The target is a cysteine-rich CPCC domain-containing protein from Paenibacillus. The site combines one face of a helix, where hydrophobic side chains lie among charged ones, with a short second helix and the C-terminal tail that follows it. The binder is a 126-residue nanobody (VHH).

Target sequence: MKHYCPVCGFPDLDEKPYIKNSEAGSFDICPCCAFHFGYNPKHTIPEYRFSWIKNGAEWLSEEDKPNDWRLEMQLKNLGITLE

Starting nanobody: QVQLVESGGGLVQAGDSLRLSCAASGRTESIHSTAWFRQAPGKEREFVAAIIFELGLLYYADSVRGRFTISKDNAKNTVNLRMNSLKSEDTAIYYCAARVNPSNYDPYDSGRYNYWGQGTQVTVSS

The predicted pose of the binder on its target:
Amino acid sequence: MKHYCPVCGFPDLDEKPYIKNSEAGSFDICPCCAFHFGYNPKHTIPEYRFSWIKNGAEWLSEEDKPNDWRLEMQLKNLGITLE
Amino acid sequence: QVQLVESGGGLVQAGDSLRLSCAASGRTESIHSTAWFRQAPGKEREFVAAIIFELGLLYYADSVRGRFTISKDNAKNTVNLRMNSLKSEDTAIYYCAARVNPSNYDPYDSGRYNYWGQGTQVTVSS
Repeated sequence: MKHYCPVCGFPDLDEKPYIKNSEAGSFDICPCCAFHFGYNPKHTIPEYRFSWIKNGAEWLSEEDKPNDWRLEMQLKNLGITLE
Repeated sequence: QVQLVESGGGLVQAGDSLRLSCAASGRTESIHSTAWFRQAPGKEREFVAAIIFELGLLYYADSVRGRFTISKDNAKNTVNLRMNSLKSEDTAIYYCAARVNPSNYDPYDSGRYNYWGQGTQVTVSS
């Protein structure tokens, strides 16, 4: 079963990024936005998402990036819209 | 340093539409984000929608996604909430809130907003 990245909406995480009803993370890294789950970051998830988008929404792993990838479509997986 | 005034509330029927406006004054150039929260009698204040001004990022609560639209009108210096397909569960006082600090923000968390309006009542009768 694949899971969504809570930061960028990447749909194909192999591991659930956080345990249900817990702040314990998988310690995996999203191949899209590079967020490290369960690592205690300086910034909130929304703050990290903003910075990632502002810096060009670059992929950590280019080989995982779909050919027809669009930022707007991926953010919809989180209920987030770019105006 | 920032003042917010909500308007546009009222009594409507289920299925109707309504448009709320949040007029900002004062040091409005310092605003990082604006959000709408609502509070029904006997319930905690809950998140409705937010807009992060710099990138135009729009956030919605699951209960309103697809029905409500948040937008910014730069000419009028207002943030608007268009509410379609209203339900009795949408009955609440709607509050506009603004944050000026870009660090450590969380659009869903009412405690992270610096300035608040006084609220406008929305009542949806069935």

All structures and effects on binding described here are computed, and none is measured in a laboratory. Residues are numbered sequentially along each chain, without an antibody numbering scheme.

In the starting model, Ile52, Glu54, Leu55 and Leu57 of the binder's CDR2 gather around target Phe50, and Glu54 forms a salt bridge with target Lys54. Binder Gly56 and Leu58 pair backbone to backbone with Glu83 and Thr81 in the target's tail. Binder Tyr59 hydrogen-bonds to target Arg49, and framework Arg65 rests against target Gly79. CDR3 meets the target around Thr44, Pro46 and Glu47. Each mutant is made from the best design so far, the parent, and compared with it.

L55Y and Y59H, both in CDR2, are together predicted to weaken binding greatly. In the parent, Leu55 lies against target Phe50, Ile53 and Lys54, while Tyr59 bridges target Arg49 and Ile80. The mutant cannot be placed reliably, so its contacts are unknown. Tyrosine may crowd the helix, or the shorter histidine may fail to span the two partners.

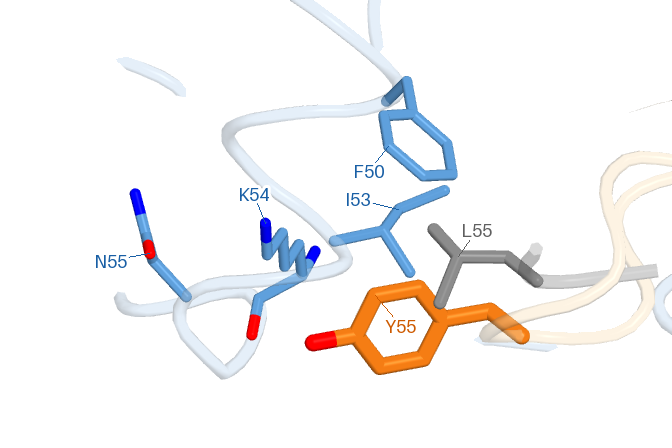
L55Y is shown with the old side chain in gray, the new one in orange, and target Phe50, Ile53, Lys54 and Asn55 in blue. The close-ups each come from a single predicted structure, whose polar contacts are dashed; the description keeps to bonds found in a majority of the models.

Y105H, in CDR3, is predicted to strengthen binding. The tyrosine lies on target Pro46 and Glu47, with hydrogen bonds to Thr44 and the Pro46 backbone. Histidine instead bonds to target Glu47 through both backbone and side chain, and reaches Phe50. Binder Asp106 takes over from Pro107 against target Pro46. A compact polar ring plausibly suits a spot between a carboxylate and an aromatic side chain. This mutant becomes the parent.

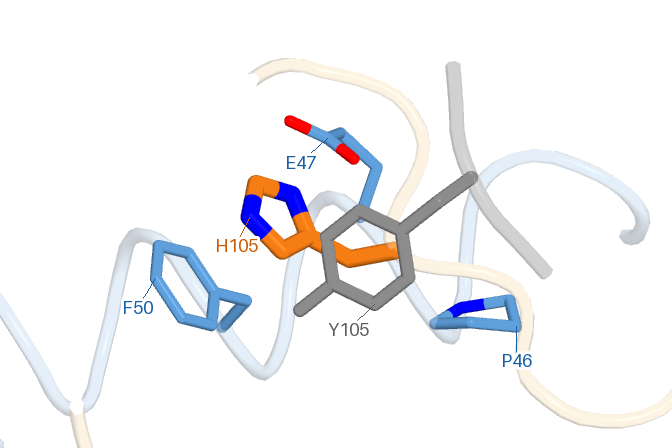
Y105H appears beside target Pro46, Glu47 and Phe50, with the old binder laid onto the new pose.

With L55I and G56A in CDR2, predicted affinity is lower. Ile55 keeps the leucine's partners, and Ala56 retains the backbone bond to target Glu83 while also leaning on that residue. In CDR3, however, His105 loses its hydrogen bonds to target Glu47. The branched isoleucine or the added methyl group may shift how the nanobody sits, but their effects cannot be separated.

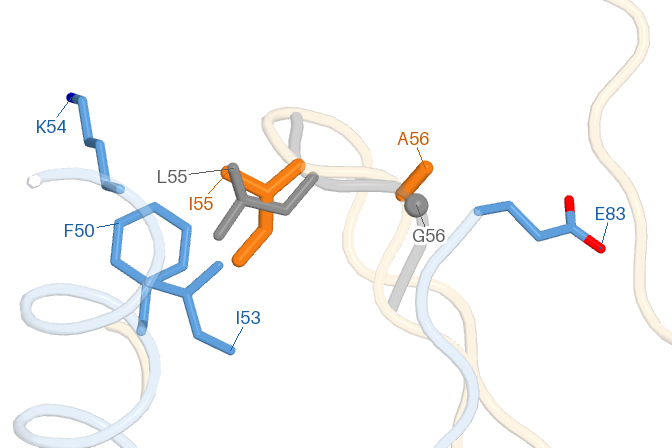
L55I and G56A are drawn with target Phe50, Ile53, Lys54 and Glu83.

H105L leaves predicted affinity about the same, and the parent keeps its histidine. Leucine gives up the hydrogen bonds to target Glu47 but covers Pro46, Glu47 and Phe50, and its backbone bonds to target Thr44. The new contacts seem to make up for the lost ones, which suggests that this position need not be polar.

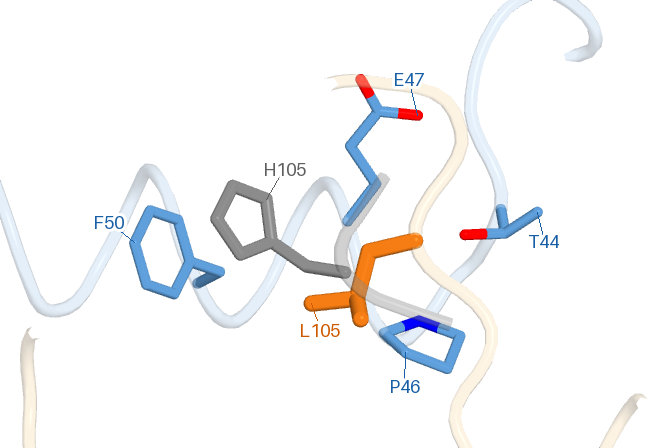
H105L is shown among target Thr44, Pro46, Glu47 and Phe50.

The L55F mutant is a much poorer predicted binder. Phenylalanine touches target Phe50, Ile53 and Lys54 just as leucine does, yet binder Glu54 loses its close packing with Lys54, and His105 its hydrogen bonds to target Glu47. A rigid ring is probably too bulky to fit here without disturbing the rest of the interface.

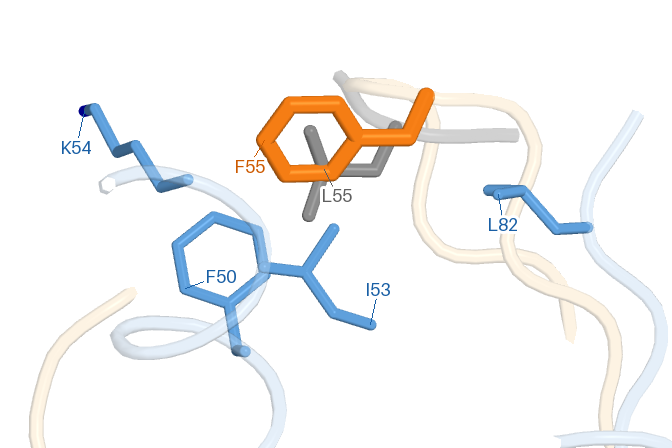
L55F is drawn with target Phe50, Ile53, Lys54 and Leu82.

Combining H105N and R112K in CDR3 is predicted to impair binding. Asn105 still touches target Phe50 but neither bonds to Glu47 nor rests against it. Binder position 112 makes no lasting contact as either arginine or lysine. The smaller footprint at 105 is the likelier cause, though this pair does not isolate it.

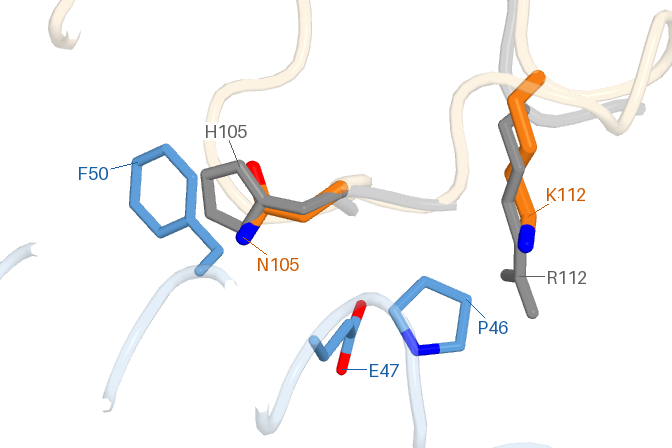
H105N and R112K are shown with target Pro46, Glu47 and Phe50.

L55Q with H105W is predicted to destabilize the complex severely. Gln55 adds a hydrogen bond to the backbone of target Phe50 and stays on Phe50 and Ile53, but leaves Lys54. Trp105 trades the bonds to target Glu47 for the same contacts that Leu105 makes. Since those contacts are tolerated with leucine, the cost may come from burying a polar amide at 55, although tryptophan's bulk could also contribute.

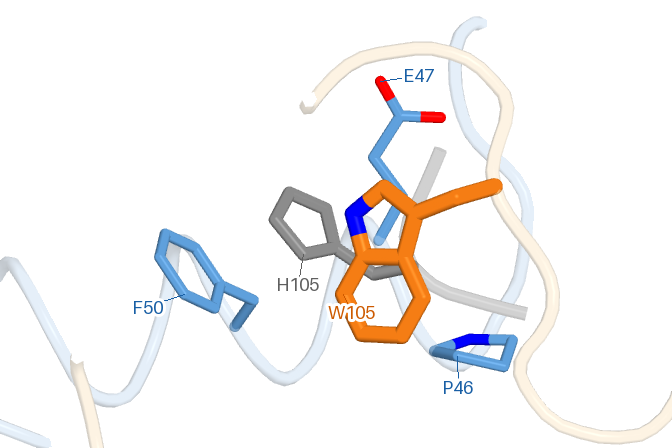
H105W appears beside target Pro46, Glu47 and Phe50, with the old binder laid onto the new pose.

G56Y in CDR2 and D106V in CDR3 give a far lower predicted affinity. In the parent, Gly56 pairs with the backbone of target Glu83, and Asp106 rests on target Pro46. The mutant has no dependable modelled position. A large ring in place of flexible glycine could distort the CDR2 turn, and valine could reshape CDR3.

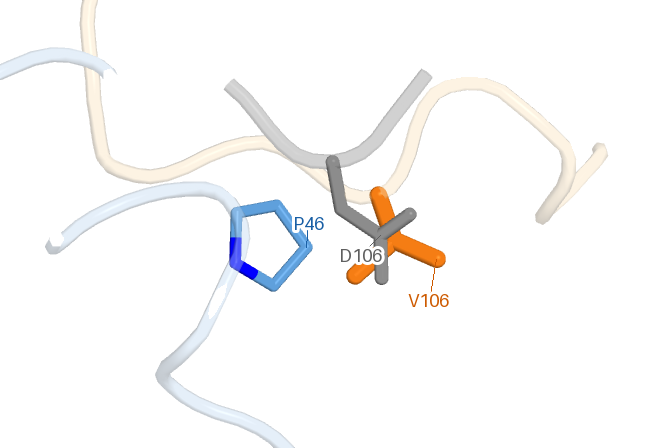
D106V is shown near target Pro46, with the mutant laid onto the parent's pose.

I52L in CDR2 and S103D in CDR3 together make little difference to predicted binding, and the parent stays. Leu52 meets target Phe50 as isoleucine does, while Asp103 loses the serine's marginal contact with target Glu47. Binder His105 gives up its bonds to Glu47, but Asp106 bonds to target Thr44, and Pro107 and Tyr108 settle on target Pro46. These exchanges appear to balance.

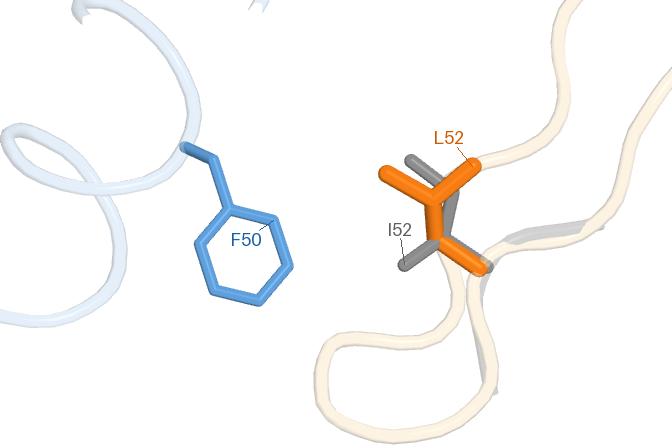
I52L is drawn next to target Phe50.

The CDR2 pair I51P and L57I is predicted to impair binding severely. Ile51 only grazes target Glu83, whereas Leu57 lies against target Ile53 and Leu82, linking helix and tail. No trustworthy arrangement emerges for the mutant. Proline removes a backbone hydrogen-bond donor and may disrupt the strand entering CDR2, while isoleucine may fit the space at 57 less well.

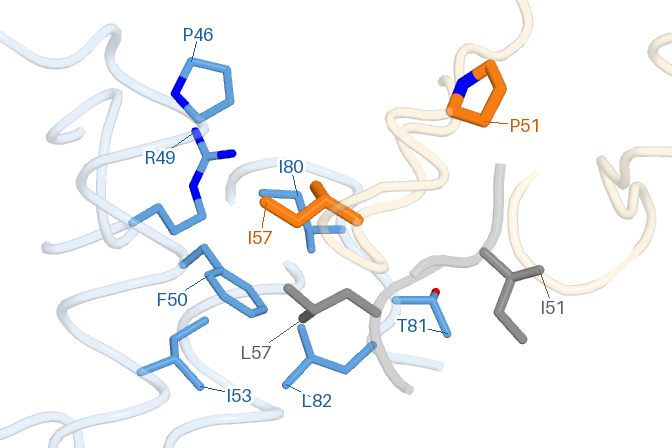
L57I and I51P are shown with target residues including Phe50, Ile53, Ile80 and Leu82.

L58Y on its own makes a far poorer predicted binder. This CDR2 leucine pairs with the backbone of target Thr81 and lies along the tail. Tyrosine could in principle make the same backbone bond, so its larger side chain is the probable obstacle. The mutant's placement is too uncertain to confirm this.

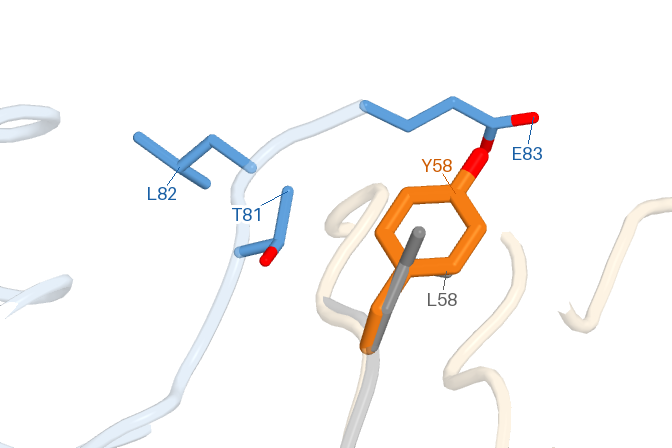
L58Y appears beside target Thr81, Leu82 and Glu83, with the mutant laid onto the parent's pose.

When L55Y is paired with S103N, predicted affinity is much lower. Tyr55 keeps target Phe50 and Lys54 but loses Ile53. Asn103 hydrogen-bonds to target Lys54, and CDR3 gains contacts with Thr44, Pro46 and Glu47. Binder Glu54, however, loses both its packing on the helix and its salt bridge. As with L55F, a ring at 55 may displace its neighbour, and the CDR3 gains apparently cannot compensate.

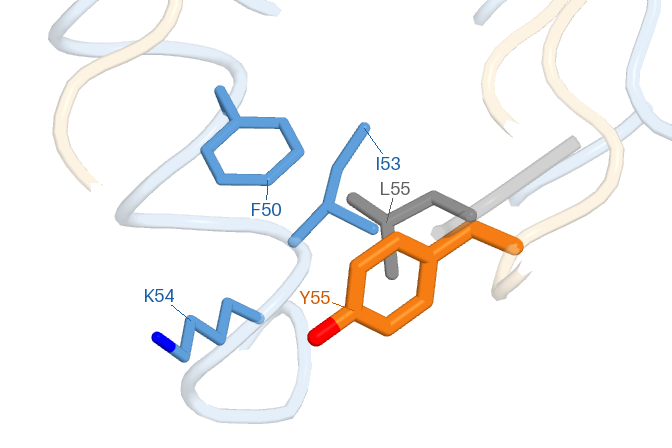
L55Y is drawn with target Phe50, Ile53 and Lys54.

I52L together with N104S in CDR3 is predicted to improve binding. Leu52 keeps the contact with target Phe50, and Ser104, like the asparagine, only brushes target Glu47. The visible gain is elsewhere, in a hydrogen bond from framework Arg65 to the backbone of target Lys76. A small change in seating is possible, but the local contacts do not explain the result. Both substitutions join Y105H in the new parent.

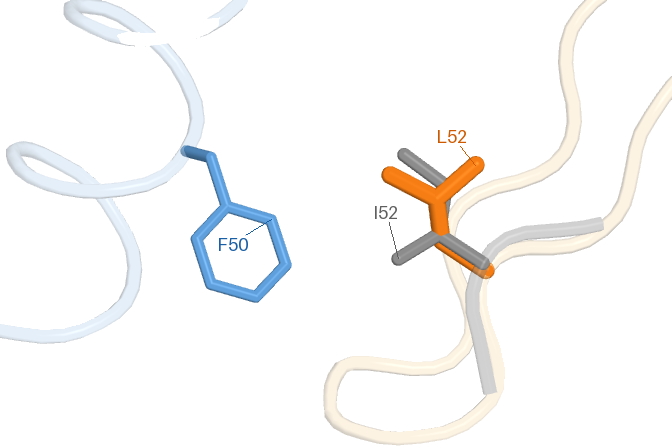
I52L is shown beside target Phe50.

L55G and L57V are jointly predicted to destabilize the complex greatly. The parent's two leucines cover target Phe50, Ile53, Lys54 and Leu82 between them. Removing one side chain and shortening the other probably strips away much of the hydrophobic centre of the interface, though the mutant yields no reliable model of its contacts.

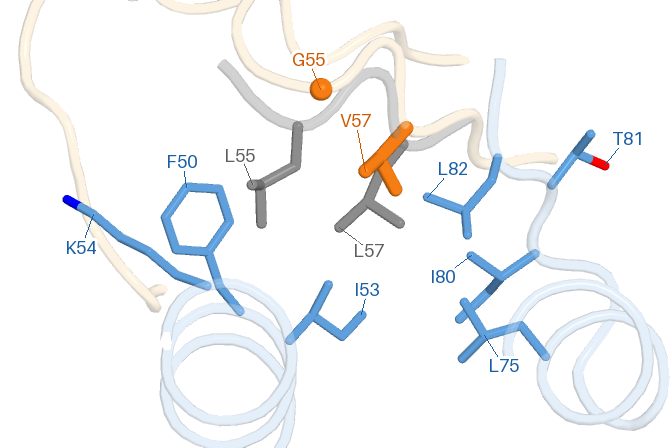
L57V and L55G appear with target residues including Phe50, Ile53, Lys54 and Leu82, with the mutant laid onto the parent's pose.

With S103D and G111S in CDR3, predicted affinity is essentially unchanged, and neither is kept. Neither new side chain holds a contact with the target. Elsewhere, binder Arg112 forms a salt bridge with target Glu47, Asp106 bonds to target Thr44, and Pro107 rests on target Pro46. These gains seem to offset the hydrogen bonds lost by binder His105 and Arg65.

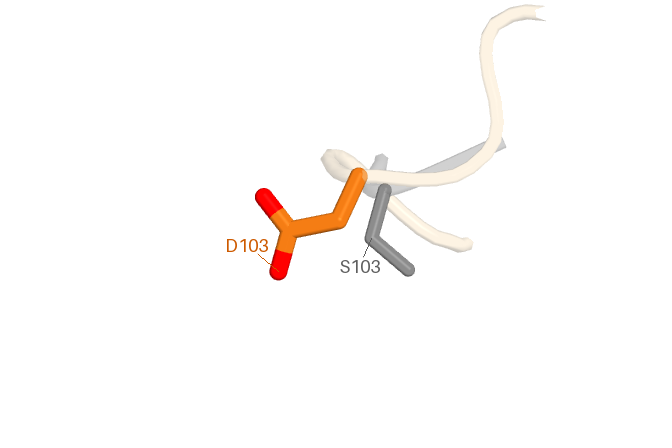
S103D is shown with no target residue close enough to draw.

S103D alone is likewise neutral for predicted binding and is not carried forward. The same contacts are gained and lost, so the rearrangement does not need G111S. This mutant also differs from the earlier I52L and S103D pair only by N104S, yet matches a better parent, an indirect hint that Ser104 contributes.

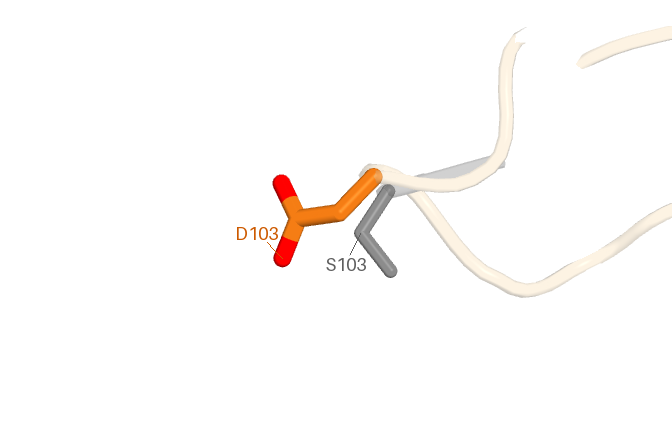
S103D is shown in the single mutant, again with no target residue within drawing range.

P107V, in CDR3, is predicted to weaken binding sharply. The proline only skims target Pro46, and valine makes no lasting contact. Farther away, binder Tyr59 loses its hydrogen bond to target Arg49, and Glu54 its packing on target Lys54, although Leu57 gains target Ile80 and Tyr60 pairs with the backbone of target Gly79. Proline's rigid ring may hold CDR3 in a shape that lets CDR2 sit properly.

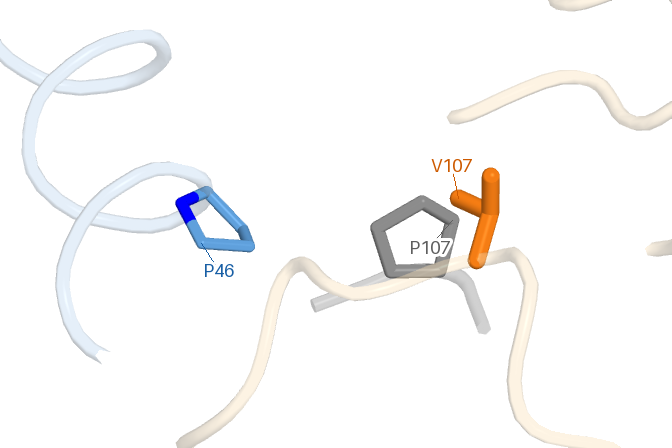
P107V is drawn near target Pro46.

The mutant carrying L57V and S104Y is a much poorer predicted binder. Val57 still reaches target Leu82 but no longer Ile53, while Tyr104 remains at the fringe of target Glu47. Valine appears too short to link helix and tail, though a penalty from the tyrosine cannot be excluded.

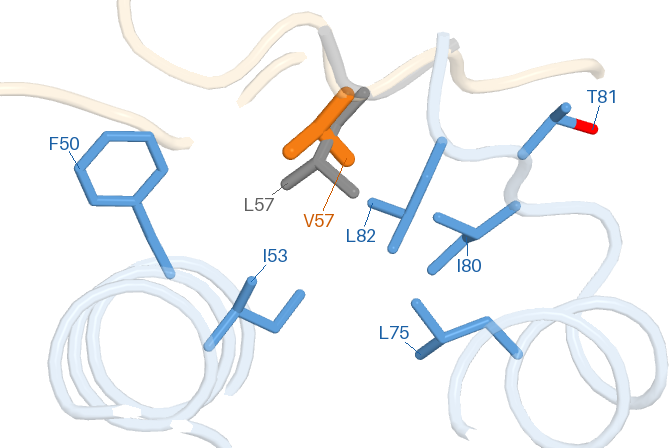
L57V is shown with target Phe50, Ile53, Leu75, Ile80, Thr81 and Leu82.

The best design overall carries I52L, N104S and Y105H. It is a better predicted binder than the starting nanobody, and its interface is modelled with moderate confidence.

Final nanobody: QVQLVESGGGLVQAGDSLRLSCAASGRTESIHSTAWFRQAPGKEREFVAAILFELGLLYYADSVRGRFTISKDNAKNTVNLRMNSLKSEDTAIYYCAARVNPSSHDPYDSGRYNYWGQGTQVTVSS

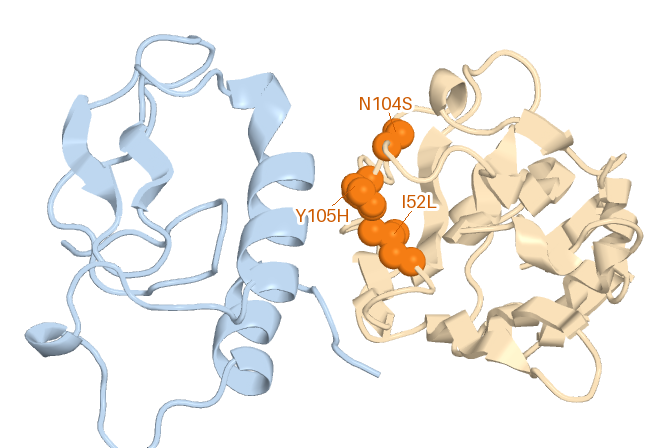
The final complex is shown with the target in pale blue, the binder in pale orange, and the I52L, N104S and Y105H side chains as orange spheres.

The predictions favor a binder whose CDR2 fits closely against both the target's helix and its tail. That means medium aliphatic side chains at binder positions 52, 55 and 57, covering target Phe50, Ile53 and Leu82. Leucine or isoleucine serves at 52, but every mutant that replaces Leu55 or Leu57 has lower predicted affinity, though most carry a second substitution. Around this centre, the favored design keeps Gly56 and Leu58 paired with the tail's backbone, an acidic Glu54 facing target Lys54, Tyr59 bonded to target Arg49, and Arg65 reaching the backbone of target Lys76.

In CDR3 the predictions allow more variety. They favor a side chain at 105 that touches both target Glu47 and Phe50, with histidine and leucine about equal, alongside serine at 104 and proline at 107. Aspartate at 103 and serine at 111 are tolerated without predicted gain. The clearest things to avoid are an aromatic ring at 55 or 58 and the loss of Pro107, followed, on the evidence of paired substitutions, by shorter side chains at 55 and 57 or a polar one at 55.